# Substitutions in a minibinder against a universal stress protein

The target is a universal stress protein from Lactobacillaceae.

Target sequence: MWLEVVIMFKNILVPLDGSKDSFKALAYAKEMAQMFSATLFVTTIIDPSVAIPAGVPSVGGIVPVQVELNVREEAAHVIDEAKKELAGTNILVKYTIVSGTVNDEIATNLPEKEEIDLIVLGKSGKSALEKLIVGSVTKYVVQHAEVPVLVTEAASE

Starting minibinder: MKEITLEDVDQEFEKIKKEAREKYGEDATLKPPQIIIYKKSTILLLIMVKVGGKTYPFSRLYRLRQ

Computed backbone of the complex, before any changes:
């Protein structure tokens, strides 16, 4: 397989969790989507098993309505920030908030549902050599996804 | 397909940048390098090259040796 074959991506997934690394991933995904004229899927995943803030009691697995509203408001805020980043572009963007296990949604469920052909994830670190994979989600997705995964680098070169 | 380690990646990007400038000219704008991983062991080193208002992917495919 010869290395100058143009790779064409049509549906790019960039999951956001509000971290600086996820927004760096969004910036790269924006450039990729512009280059390939791809649809960009900007998705925030609420994982009910880990979304409860510390110190909030849970009684029989029932989470107070106020906690659920706060979690959804935080997810909406992340999506609003993404809209600001993508403002003024010609990119077709689909913004979603989904509930589920983060690892499975990113590696399997969203790619199958939306026919994703590139997943863009952030990492922390100063170079491509500083451990190619640093986060537990990124490690899982690289190991289990059946589609290409772009792991973005910190800036500087 | 060439086999590399993670330690080789920076050197391979410098080679890719040099080859991209040879192909597209010294006035080409090279965007930040990207790493794409497929099935744990296949790695694509990618640089987007902007020339004359158009952008082109320039890449090399490698097997990643652990």
């Amino acid at each position: 397989m010869w290395l100058e074959v143009v790779i064409m991506f049509k549906n790019i997934l960039v999951p956001l969790d509000g971290s600086k690394d996820s927004f760096k991933a969004l910036a790269y995904a924006k450039e990729m989507a512009q280059m390939f004229s791809a649809t960009l899927f900007v998705t925030t995943i609420i994982d009910p098993s880990v979304a409860i803030p510390a110190g909030v009691p849970s009684v029989g697995g029932i989470v107070p309505v106020q906690v659920e509203l706060n979690v959804r408001e935080e997810a909406a805020h992340v999506i609003d920030e993404a809209k600001k980043e993508l403002a003024g572009t010609n990119i077709l963007v689909k913004y979603t908030i989904v509930s589920g296990t983060v690892n499975d949604e990113i590696a399997t469920n969203l790619p199958e549902k939306e026919e994703i052909d590139l997943i863009v994830l952030g990492k922390s670190g100063k170079s491509a050599l500083e451990k190619l994979i640093v986060g537990s989600v990124t490690k899982y997705v690289v190991q289990h996804a059946e589609v290409p995964v772009l792991v973005t680098e910190a800036a500087s070169e | 397909m060439k086999e590399i380690t993670l330690e080789d990646v920076d050197q391979e990007f410098e080679k890719i940048k040099k080859e991209a400038r040879e192909k597209y000219g010294e006035d080409a704008t090279l965007k930040p390098p990207q790493i794409i991983i497929y099935k744990k062991s296949t790695i694509l080193l990618l640089i987007m090259v902007k020339v004359g208002g158009k952008t082109y992917p320039f890449s090399r495919l490698y097997r990643l040796r652990q």

Every structure and every gain or loss in binding described here is a computational prediction, and none has been checked by experiment.

## 1. P32Y

P32Y is predicted to be harmless, scoring about level with the starting design. It replaces a proline in the binder's first strand with tyrosine, which generally suits a strand better. Neither version can be placed reliably on the target, however, so there are no contacts to compare. The starting design remains the template, the best design so far, on which the next variant is built.

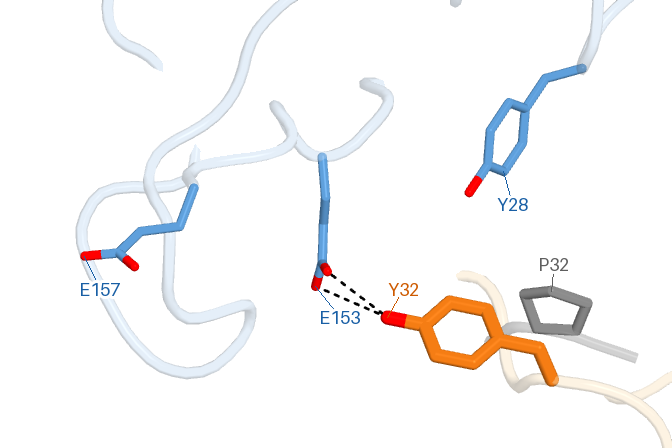
P32Y is shown with the old side chain in gray, the new one in orange, and target residues Y28, E153 and E157 in blue. Each close-up shows one of several predicted models, with close polar atoms joined by dashes; the description keeps to bonds found in a majority of the models.

## 2. I37Y

I37Y, in the binder's second strand, is predicted to strengthen binding. The isoleucine version has no dependable position on the target, whereas Y37 rests against target V142 and V151 and forms a backbone hydrogen bond with target V149, as paired strands do. The larger ring probably covers the two nonpolar valines well enough to settle the strand in place. This variant becomes the template.

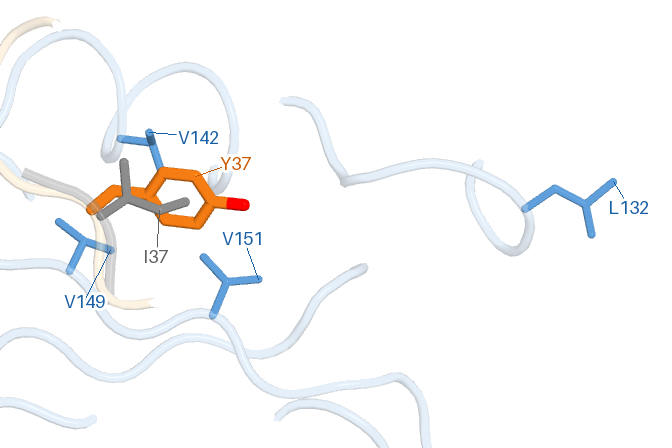
I37Y is shown with target L132, V142, V149 and V151.

## 3. Y38M/R60Y

With Y38M/R60Y, predicted binding is improved. In the second strand, binder Y38 touches target V147 and P148, while M38 keeps only P148. In the fourth strand, Y60 retains the arginine's contacts with target W2 and E4 and adds L3. Elsewhere, binder I35 gains a backbone hydrogen bond to target V151, and binder I36 and K39 reach target F9 and E146, respectively.

An aromatic ring plausibly suits the tryptophan and leucine better than arginine does, but the two substitutions cannot be separated here. Both are carried forward.

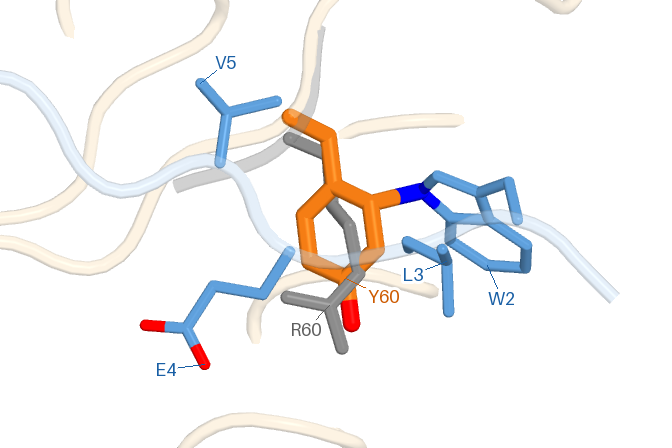
R60Y appears beside target W2, L3, E4 and V5.

## 4. E22K/Q34P

The E22K/Q34P variant scores above the template. Position 22, in the binder's first helix, has no lasting target contact with either side chain. At loop position 34, proline lies against target Y28 and L150, just as glutamine does. Binder L61 takes over from L44 in touching target V5, and binder I36 loses target F9 and P148.

Proline may stiffen the loop while offering a nonpolar surface, although the contacts do not settle which substitution helps. Both join the template.

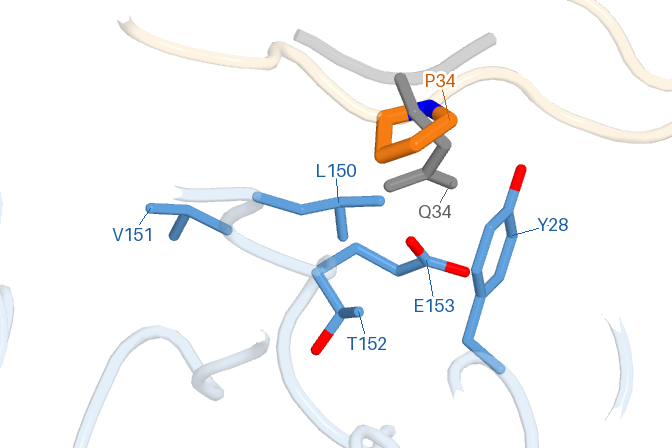
Q34P is drawn with target Y28, L150, V151, T152 and E153.

## 5. I16M/S59Y

I16M/S59Y is expected to be a much weaker binder. In the fourth strand, S59 pairs its backbone with that of target V5 and makes a further hydrogen bond to the V5 backbone. Y59 instead leans on target I7 and bonds to its backbone. In the helix, I16 grazes target W2, while M16 has no stable contact. Binder K2, K15 and E19 all lose W2.

The bulky tyrosine may upset the strand pairing, or methionine may disturb the helix. Neither is kept.

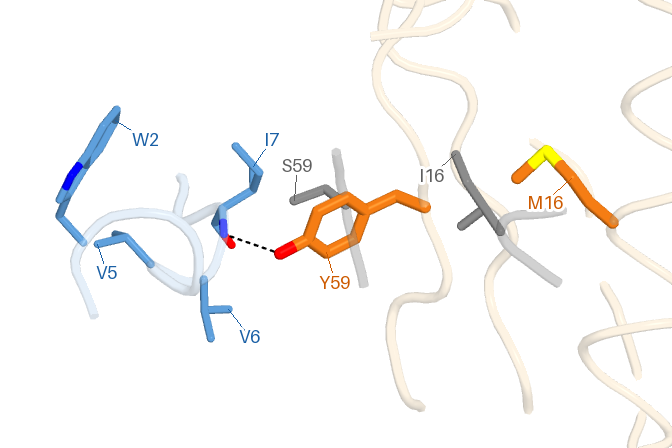
S59Y and I16M are shown with target W2, V5, V6 and I7.

## 6. S59A

S59A is predicted to be harmful. The hydrogen bonds to target V5 disappear, and alanine only brushes target L3, E4 and I7. More distant losses include the salt bridge from binder K31 to target E31. Since a smaller side chain also forfeits the V5 pairing, bulk cannot be the whole explanation at this position. The serine hydroxyl probably helps align the two backbones, and the template keeps it.

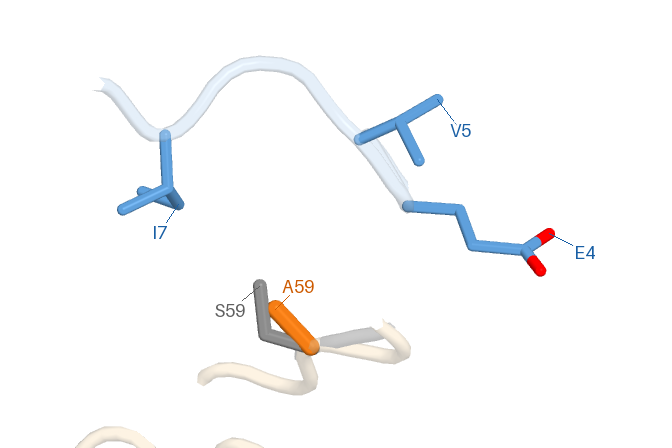
S59A appears with target E4, V5 and I7.

## 7. Y56F/F58D

Predicted binding is sharply reduced by Y56F/F58D, both in the fourth strand. Binder Y56 lightly touches target M35 and binder F58 lies against target E4, but neither replacement holds a contact. Binder K15 and E19 also lose target W2, and binder M48 loses target E31.

Aspartate removes a broad ring and puts negative charge near a glutamate, making it the likelier cause, though this variant does not isolate it. The pair is discarded.

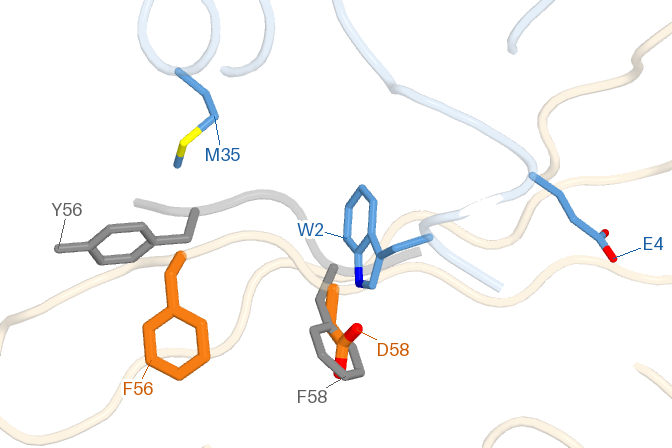
F58D and Y56F are drawn with target W2, E4 and M35.

## 8. K23Y/T55I

K23Y/T55I scores far below the template. From the binder's helix, K23 forms a salt bridge with target E4, and the uncharged tyrosine finds no lasting partner. In the fourth strand, I55 meets target M35 just as threonine does. Binder K15, M48 and F58 lose target W2, E31 and E4, respectively. The missing charge pair is a plausible cause, but T55I may contribute. Neither substitution is retained.

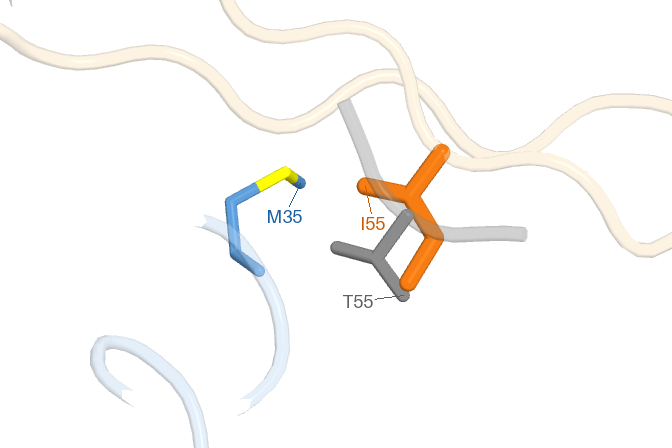
T55I is shown next to target M35.

## 9. K23A

On its own, K23A is predicted to weaken binding. The salt bridge to target E4 is lost with no other change in contacts, which supports the inference that a positive charge here is useful. The drop is smaller than with K23Y/T55I, suggesting that the tyrosine, the isoleucine or both carry an additional cost. K23 stays.

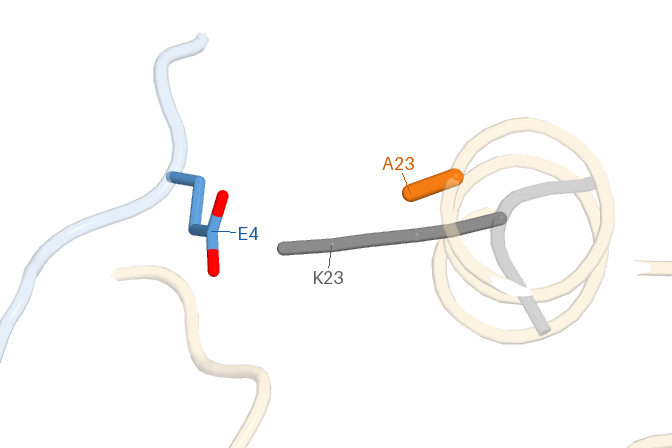
K23A is shown next to target E4.

## 10. Y37H/Y60R

Y37H/Y60R is predicted to be very harmful. H37 keeps the backbone bond to target V149 and the contact with V142, but trades V151 for I133. Back at position 60, arginine touches only target W2, giving up L3 and E4. Binder S59 loses its backbone pairing with target V5, and target W2 loses both its hydrogen bond with binder Y62 and its contact with binder K2.

The result fits a preference for tyrosine at both sites, without showing which matters more. The template is unchanged.

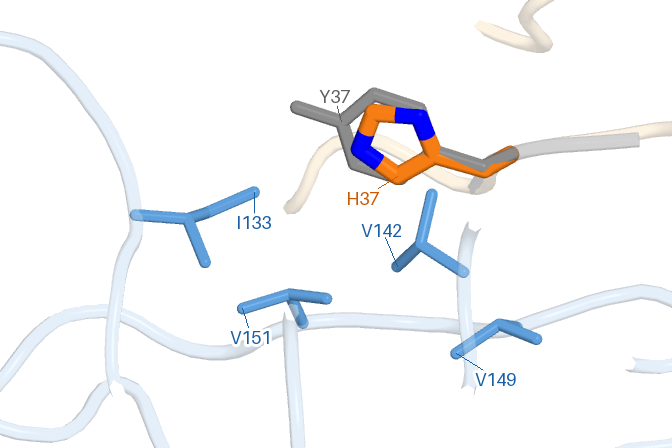
Y37H appears among target I133, V142, V149 and V151.

## 11. I36A/Y37L

For I36A/Y37L, predicted binding is greatly reduced. In the template's second strand, I36 sits against target L150, while Y37 covers target V142 and V151 and pairs with V149. The variant can no longer be placed on the target with any confidence.

Shrinking adjacent side chains probably removes too much nonpolar surface. The starting design, also aliphatic at position 37, is similarly hard to place, but I36A may share the blame here. Both substitutions are dropped.

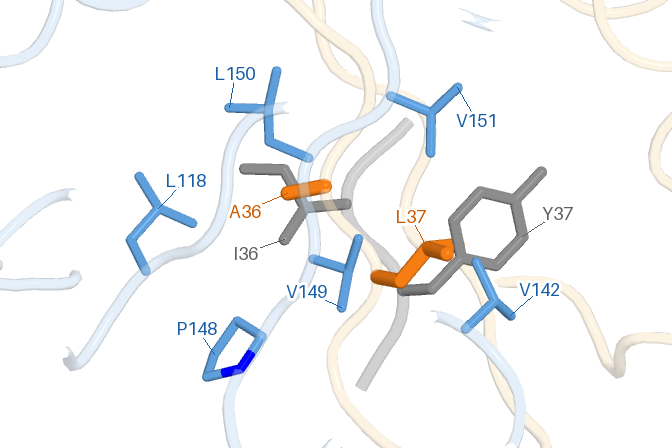
Y37L and I36A are drawn with target L118, V142, P148, V149, L150 and V151.

## 12. P33V

P33V is expected to be a much stronger binder. In the loop before the second strand, P33 only skims target Y28, whereas valine settles against target L150. Binder L46, in the third strand, also gains target F36.

Valine's branched, nonpolar side chain is a good match for leucine, and removing proline may let the backbone fit more comfortably. As the only substitution, P33V earns the credit, and it enters the template.

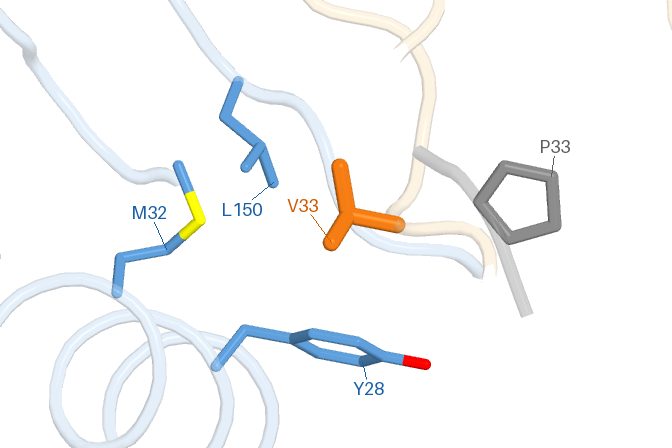
P33V is shown with target Y28, M32 and L150.

## 13. P34E

P34E scores below the template. Binder P34 touches target Y28, L150 and T152. Glutamate keeps Y28 and T152 and even adds a hydrogen bond to Y28, but it loses L150 and comes up against the negatively charged target E153. Binder V33 gains target M32.

Charge repulsion, lost nonpolar contact and a looser loop may together outweigh the new hydrogen bond. Proline is retained.

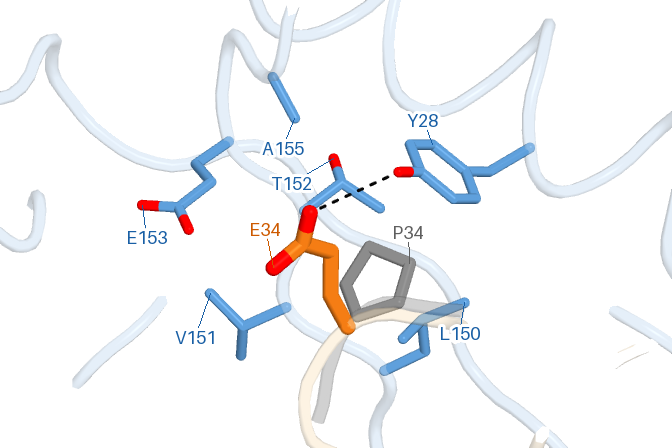
P34E appears with target Y28, L150, V151, T152, E153 and A155.

## 14. Y37D

Y37D is predicted to weaken binding. Aspartate gives up target V142 and V151, along with the backbone bond to V149, and touches P148 instead. The binder sits differently: among other changes, its P34 leaves target Y28 and L150, and its L6 reaches target L129. A short, charged side chain is probably a poor partner for the valines. The template keeps Y37.

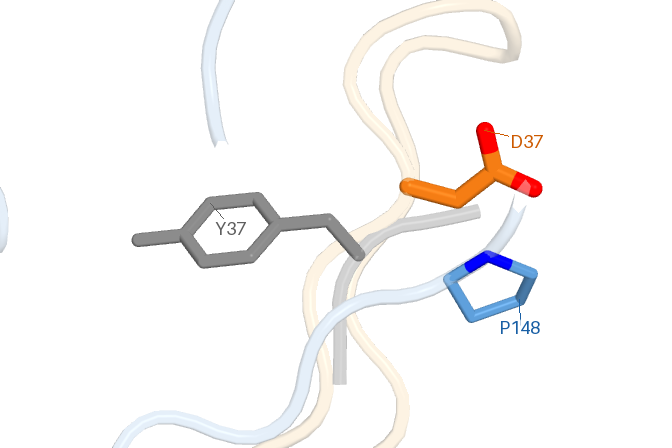
Y37D is shown with target P148, with the old binder superimposed on the new pose.

## 15. F58M

With F58M, predicted binding is reduced. Methionine touches target E4 just as phenylalanine does, so the local contacts do not explain the result. Farther away, binder K2 loses target W2 and binder P34 loses target Y28 and L150, while binder K31 and V33 gain Y28 and binder I35 gains target F9. The rigid ring may support the fourth strand better than a flexible chain can. F58 remains.

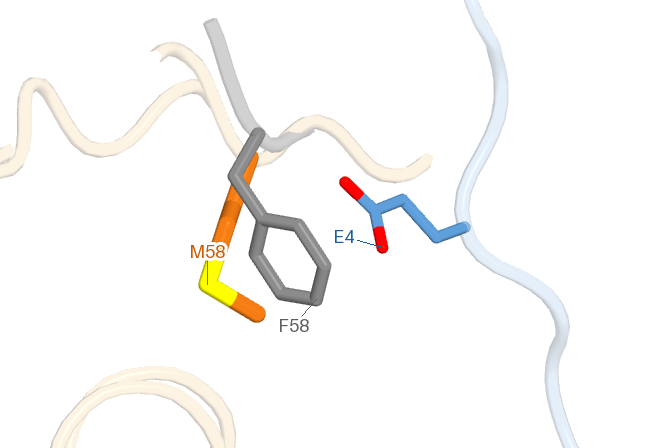
F58M is drawn beside target E4.

## 16. I16M/Y37H

I16M/Y37H is expected to be a weaker binder. M16 again lacks isoleucine's faint contact with target W2, and binder K15 and E19 again lose W2. H37 leaves target V142, V149 and V151 for E146, V147 and P148, hydrogen bonding to the E146 backbone.

Histidine finds different partners here than in Y37H/Y60R, so it may anchor the strand less firmly than tyrosine. Neither substitution is tested alone, and neither is carried forward.

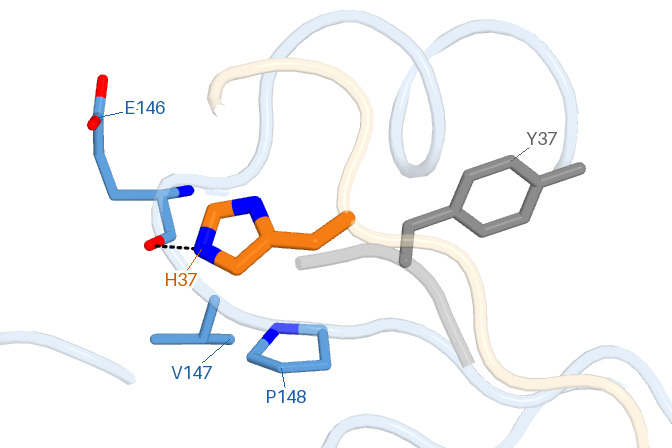
Y37H is shown with target E146, V147 and P148, with the old binder overlaid on the new pose.

## What this target wants from a binder

The best design is variant 12, which carries E22K/P33V/Q34P/I37Y/Y38M/R60Y. It is predicted to bind far better than the start, with a confidently modelled interface.

Final sequence: MKEITLEDVDQEFEKIKKEARKKYGEDATLKPVPIIYMKKSTILLLIMVKVGGKTYPFSYLYRLRQ

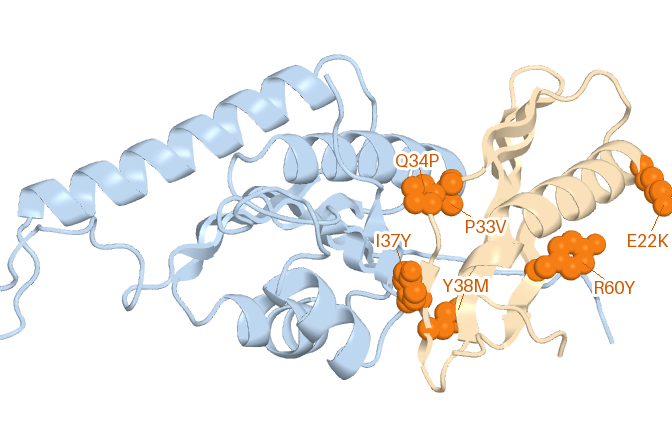
The final complex has the target in pale blue, the binder in pale orange, and side chains that differ from the start as orange spheres.

The predictions favor a binder that pairs its backbone with two stretches of the target. Along target V149 to V151, binder I35 and Y37 supply the hydrogen bonds. The favored side chains are tyrosine at 37, covering target V142 and V151, and nonpolar V33, P34 and I36 around target L150.

At the target's N-terminus, the predictions favor binder S59 for bonding to V5, a positive K23 opposite E4, and aromatic F58 and Y60 against the stretch from W2 to E4. Single substitutions support the choices at binder positions 23, 33, 34, 37, 58 and 59, while the evidence for 36 and 60 comes only from paired changes.

They disfavor acidic residues facing the target's valines, E153 or probably E4, smaller replacements for binder Y37, and removal of the S59 hydroxyl or the K23 charge.